# Substitutions in a minibinder against a phage tail protein

The surface covered by this binder, on a phage tail protein from the Klebsiella/Raoultella group, consisted of several strands and a neighbouring helix, with nonpolar patches bordered by acidic side chains. The binder was an 81-residue minibinder built around β-strands.

Target sequence: MSFTIKKKVTPIKVYHTLQGAAIAGDSEEISVVYEVTSILSLSDLVGVAEYTVTPEGAAMSGRGELPFVYSGTGNPLEEAEKELKEGLL

Starting design: GKYTASLWVYPNGKLFALIRDSNGRVVAYARLELKDKDVEEVTADFEFIANGKPERVKLRFDVKDADPDSITRYREVFELN

Co-folded model of the target and the binder:
């Protein structure tokens, strides 16, 4: 399950061949896809889920974790997604 | 025993806190909300059973470096007798 948010971000350009020297880029607005990918733990209806964060055109996704309360029925990934979406919006 | 407390701070000012025991079991959780956007400290009060006894724990988190555009997580370890 996934959802998309447009975010204003300021990237950093990293020059790998210059020993990792970095320059701040200009602010930009991009679409970012969030996806809850797994349930890391679920104990007595309190869970922690893992999610990915994928800016448009990214070669690699970021990762994060969030807590949620599971209702006890249905797909816990969907309930974690609801928590993530509500916390970001 | 040792306990780990976690606090997630969301960009919209909502908070989620939980406490785990040394076995990783969640013994308490709470949903909270920041009252003001310039709050620098969050205090959370918990009640749970520890070693067969009711315990009350007050935790304080310094949140002034929370990212307004992302989810920031804080973690603290504490012990109860």
């Amino acid at each position: 399950m996934s959802f998309t948010i447009k975010k204003k971000v300021t990237p950093i350009k990293v020059y790998h061949t210059l020993q990792g020297a970095a320059i701040a880029g200009d602010s930009e607005e991009i679409s970012v896809v969030y996806e809850v990918t797994s349930i890391l733990s679920l104990s007595d209806l309190v869970g922690v889920a893992e999610y990915t964060v994928t800016p448009e055109g990214a070669a690699m996704s970021g990762r994060g974790e969030l807590p949620f309360v599971y209702s006890g029925t249905g797909n816990p990934l969907e309930e974690a997604e609801k928590e993530l979406k509500e916390g970001l919006l | 025993g040792k306990y780990t407390a976690s606090l997630w701070v969301y960009p919209n000012g909502k908070l989620f806190a939980l406490i785990r025991d040394s076995n990783g079991r969640v013994v308490a959780y709470a949903r909270l909300e920041l009252k003001d956007k310039d709050v620098e400290e969050v205090t959370a009060d918990f009640e749970f059973i520890a070693n067969g006894k009711p315990e009350r724990v007050k935790l304080r988190f310094d949140v002034k470096d929370a990212d307004p555009d992302s989810i920031t997580r804080y973690r603290e370890v504490f012990e109860l007798n």

Every structure and binding effect here was computed, and none was measured. Each mutant was made from the best design so far, the incumbent, and compared with it. Residues belong to the binder unless marked as the target's.

## E55R and R73K

Relative to the starting design, E55R and R73K strengthened the predicted interaction. In strand 6, K73 kept the arginine's salt bridge to target E65 and also packed against it, perhaps helped by lysine's flexibility. V26 gained a backbone hydrogen bond to target S43, while position 55 stayed off the interface. This mutant became the incumbent.

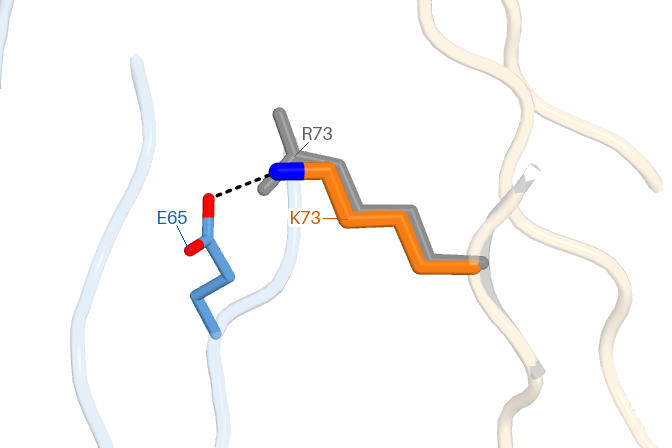
R73K beside target E65, with the old side chain gray, the new one orange and target residues blue. Only one of the repeated predictions is pictured each time, with dashes for its possible hydrogen bonds; only those that persist from model to model count as bonds in the text.

## Y10F, T43V and I71V

Carrying Y10F, T43V and I71V, the binder was predicted to bind about like the incumbent, which stayed. Without the hydroxyl, the ring at position 10 in strand 1 reached target L66 and P67 as well as G87. Possibly offsetting this, R31 lost its salt bridge to target E83. Position 71 only grazed the target, and 43 made no lasting contact.

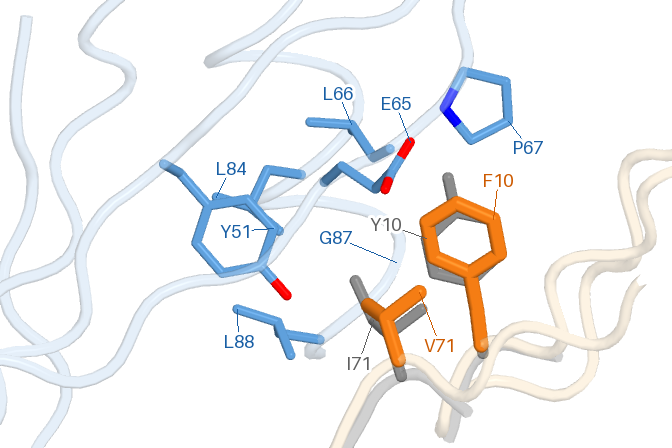
Y10F and I71V with target Y51, E65, L66, P67, L84, G87 and L88.

## Y10E and P11V

Y10E with P11V gave a looser predicted binder. V11 spread along target G87 to L89, but W8 lost target L66 and the loop residue N12 lost target E86 and G87. A carboxylate may have suited this partly nonpolar spot poorly, or removing proline may have loosened the loop.

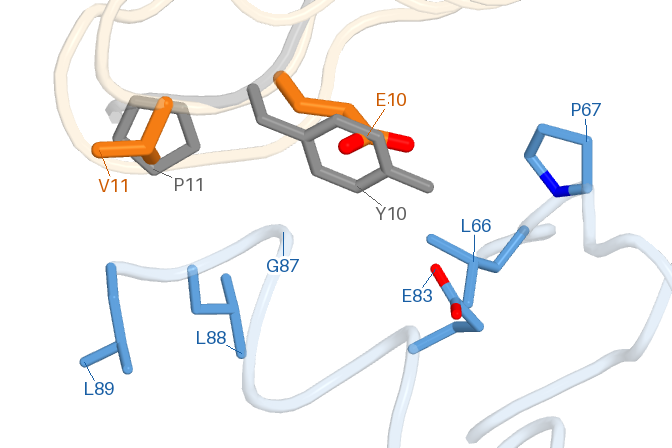
P11V and Y10E with target L66, P67, E83, G87, L88 and L89.

## Y29F, P54S and V77E

When the binder carried Y29F, P54S and V77E, its predicted affinity fell. In strand 3, F29 rested on target V46 and V69 just as tyrosine had, and the other two positions lay off the interface. V26 lost its hold on target S43, for no evident reason.

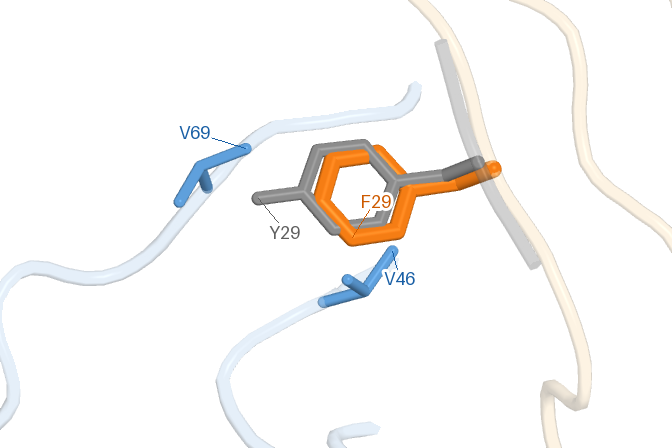
Y29F with target V46 and V69.

## N12T, F16Q and R20S

Predicted affinity for the N12T, F16Q and R20S mutant stayed about the same, and it was not kept. In strand 2, F16 had covered target V46, P67, F68 and V69. Q16 covered less but hydrogen-bonded to target E83 and the P67 backbone. T12 traded target E86 for closer contact with G87 to L89, K14 paired with target E83, and S20 gave up target S41. New polar contacts apparently balanced the losses.

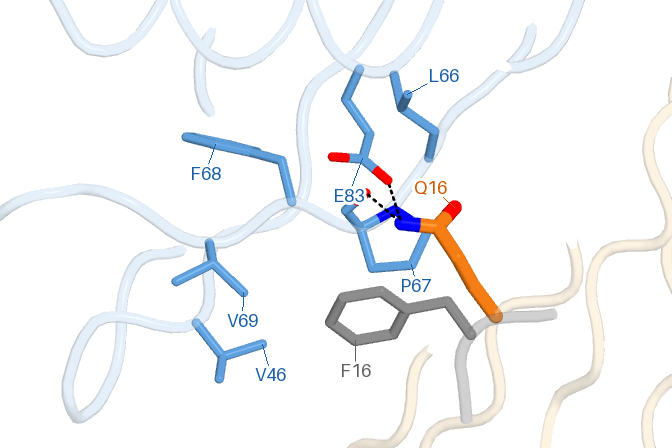
F16Q with target V46, L66, P67, F68, V69 and E83.

## N12D, L18G and I71V

For this binder, N12D, L18G and I71V severely hindered predicted binding, leaving no reliably placed complex. N12 had hydrogen-bonded to the backbone of target E86, and aspartate lacks its amide donor. L18 only brushed the target, but glycine could have destabilised strand 2. I71V had already appeared in a neutral mutant, making it the least likely cause.

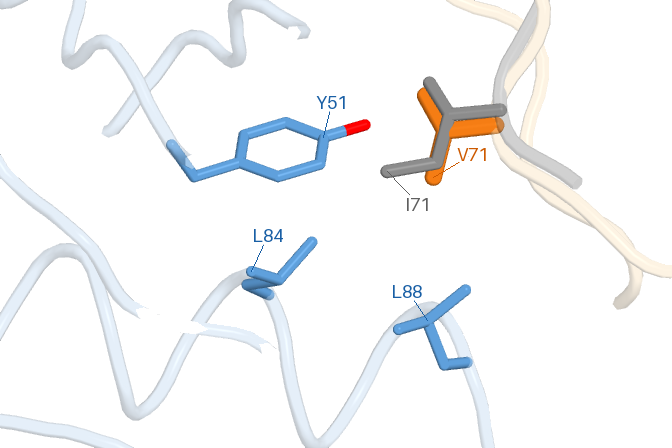
I71V with target Y51, L84 and L88.

## F16G and I71V

Relative to the incumbent, F16G and I71V made the predicted interaction far weaker, again without a trustworthy binding position. Suspicion fell on F16G, since glycine offers neither phenylalanine's packing on the target nor glutamine's side-chain hydrogen bonds.

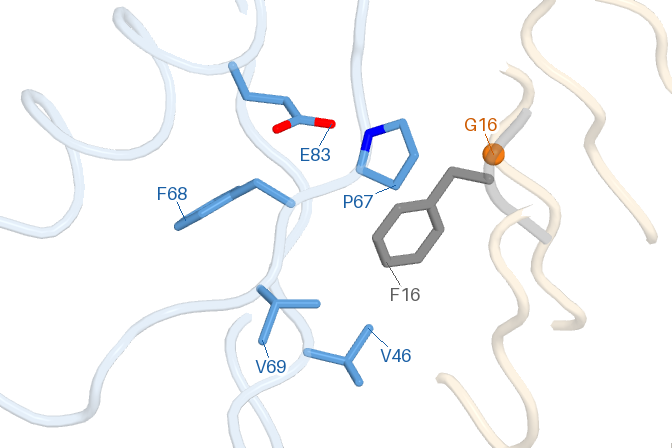
F16G with target V46, P67, F68, V69 and E83.

## L18Q, R25E and R31Q

Carrying L18Q, R25E and R31Q, the binder was predicted to bind worse. Salt bridges from R25 to target D44 and from R31 to target E83 disappeared. E25 hydrogen-bonded to target S43 and K14 took up target E83, evidently without making up the difference. Losing positive charge beside an acidic surface probably hurt, as may placing polar Q18 near target V46 and V48.

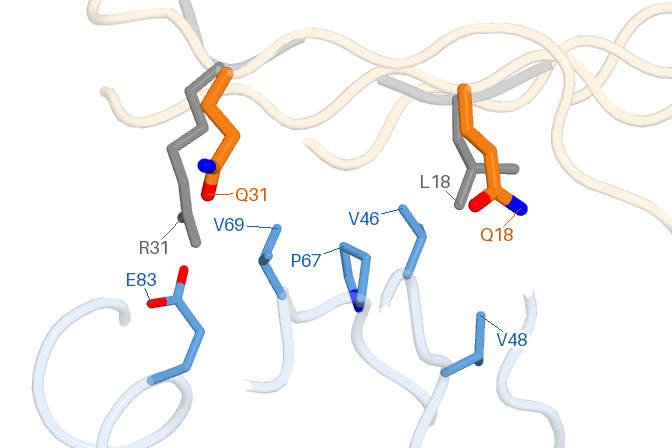
L18Q and R31Q with target V46, V48, P67, V69 and E83.

## F16I, R31L and K73N

F16I, R31L and K73N produced a far looser predicted binder that shifted on the target. I16 kept only target P67 from the aromatic ring's broad footprint, while L31 and N73 let go of target E83 and E65. K14 and R20 took over those acids, but this apparently could not rescue the fit.

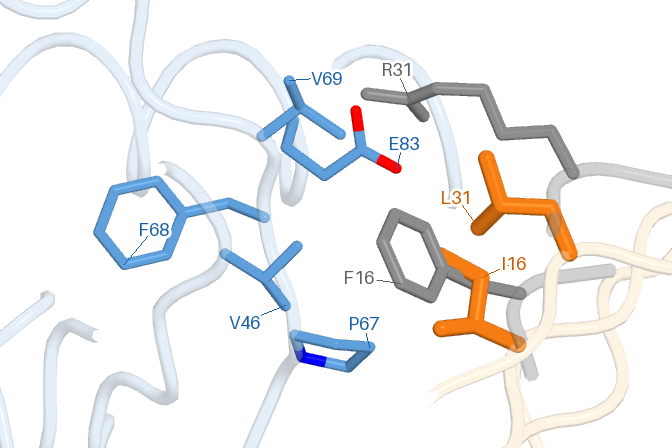
F16I and R31L with target V46, P67, F68, V69 and E83.

## Y10L, Y29R and Y74F

With Y10L, Y29R and Y74F in place, predicted affinity dropped. L10 added contact with target L66, though W8 lost it. R29 kept target V46 but not V69, and F16 slipped off target F68. Arginine was plausibly a poor substitute for a ring lying across valines. Position 74 stayed off the interface.

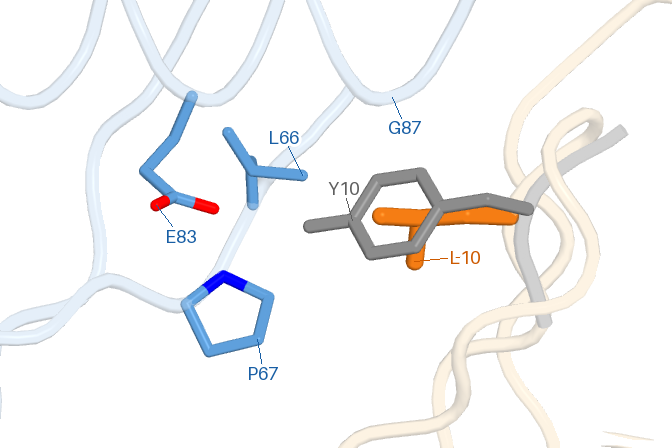
Y10L with target L66, P67, E83 and G87.

## Y10S and Y29F

Predicted affinity for the Y10S and Y29F mutant went down, and the binder docked differently. S10 moved from target G87 to S38, and F29 from target V46 and V69 to the stretch from I39 to L42. Y29F had earlier kept its usual contacts, so the small serine more likely prompted the move.

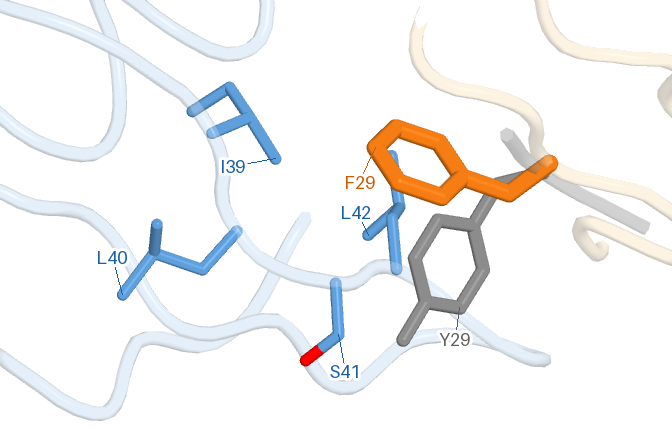
Y29F with target I39, L40, S41 and L42, the old binder laid onto the new pose.

## V26I, Y29F and A66V

Together, V26I, Y29F and A66V hindered predicted binding. The bulkier loop residue I26 kept target V46 but lost both packing and the backbone hydrogen bond at target S43. F29 kept tyrosine's contacts, and position 66 had none. Every mutant containing Y29F had fared worse, though it was never tested alone.

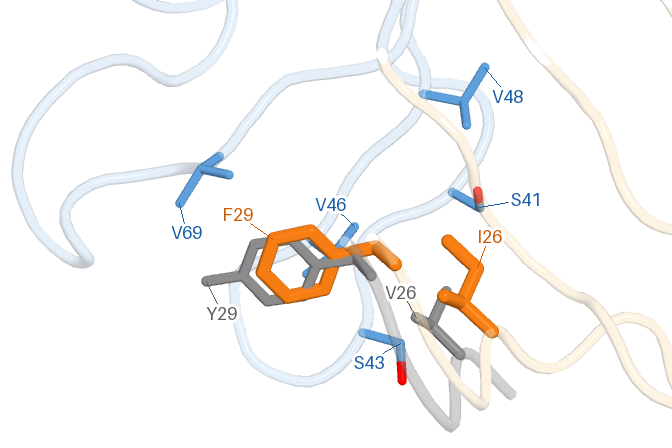
V26I and Y29F with target S41, S43, V46, V48 and V69.

## G1S, Y10F and K14R

Relative to the incumbent, G1S, Y10F and K14R made the predicted interaction stronger. F10 again reached target L66 and P67, and this time R31 held on to target E83. In strand 2, K14 had lacked a stable partner, whereas the longer R14 formed a salt bridge with target E86. N12 added a backbone hydrogen bond to target G87, and S1 made no contact. Both interface substitutions may have contributed, and this mutant became the incumbent.

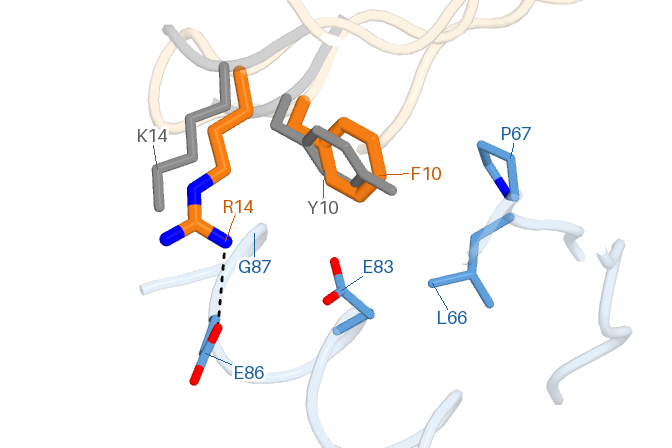
Y10F and K14R with target L66, P67, E83, E86 and G87.

## P11S, R25Q and K73N

Carrying P11S, R25Q and K73N, the binder was predicted to bind worse than the incumbent. S11 hydrogen-bonded to the target backbone from G87 to L89, but N12 lost its contacts with target G87. Q25 hydrogen-bonded to target S43, which arginine had merely skimmed. N73 again lost target E65, which R20 picked up. Extra hydrogen bonds seemingly did not repay the loss of proline and positive charge.

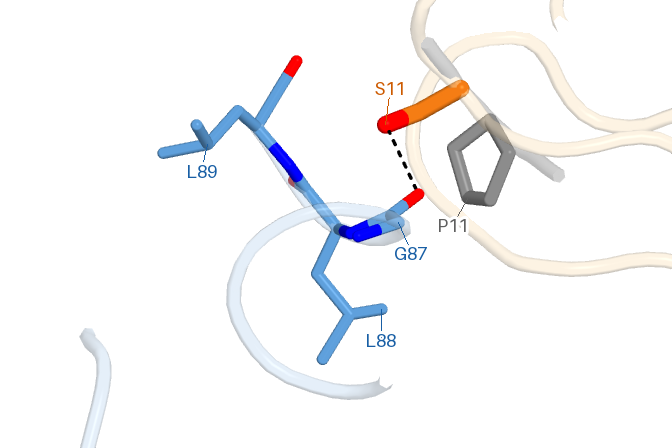
P11S with target G87, L88 and L89.

## E47D, L59V and Y74F

E47D, L59V and Y74F yielded a tighter predicted binder, which became the incumbent. These positions, in strands 4, 5 and 6, made no lasting contact with the target before or after, so contacts did not explain the gain.

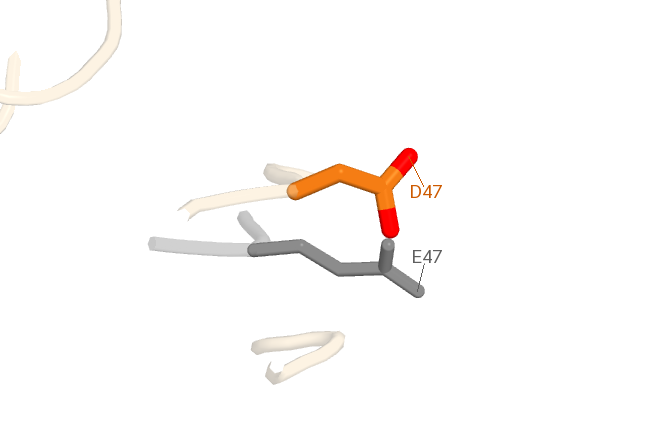
E47D, with no target residue near enough to be drawn.

## P11K, F16Y and R31N

Once the binder carried P11K, F16Y and R31N, its predicted affinity fell sharply. Y16 hydrogen-bonded to target E83 and kept P67, but left target V46, F68 and V69. N31 lost target V69 and E83, and K11 displaced N12 as the partner of target G87. The hydroxyl may have drawn the ring off its nonpolar patch just as arginine's support vanished.

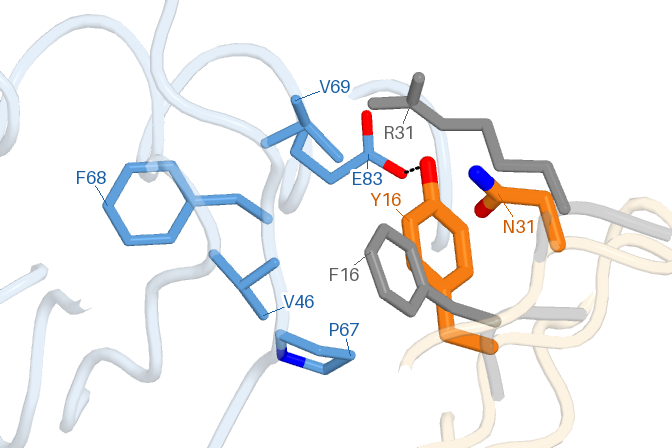
F16Y and R31N with target V46, P67, F68, V69 and E83.

## The final design

The best design carried G1S, Y10F, K14R, E47D, E55R, L59V, R73K and Y74F. It was predicted to bind far better than the start, with a confidently modelled interface.

Final sequence: SKYTASLWVFPNGRLFALIRDSNGRVVAYARLELKDKDVEEVTADFDFIANGKPRRVKVRFDVKDADPDSITKFREVFELN

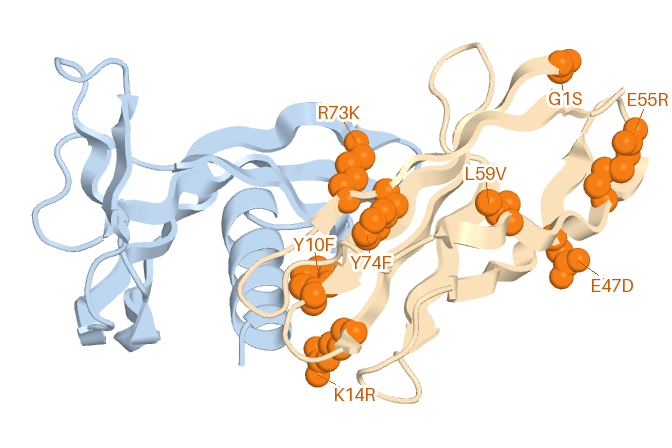
The final complex, with the target pale blue, the binder pale orange and side chains differing from the start as orange spheres.

## What this target wants

The predictions favored aromatic side chains over the target's nonpolar strands: W8 on target V48 and P67, F10 on target L66 and G87, F16 on target V46 and P67 to V69, and Y29 on target V46 and V69. Glutamine at 16 was tolerated in a mutant with new polar contacts.

Around that core, they favored long, positive side chains facing the target's acids: R14 at E86, R25 at D44, R31 at E83 and K73 at E65. In the loops, P11 and N12 held the end of the target helix, and V26 held target S43.

The changes to avoid were glycine in strand 2, acids at 10, 12 or 25, serine at 10, and replacement of P11, Y29, R31 or K73. Because substitutions always came in groups, these preferences remain inferences from the predictions.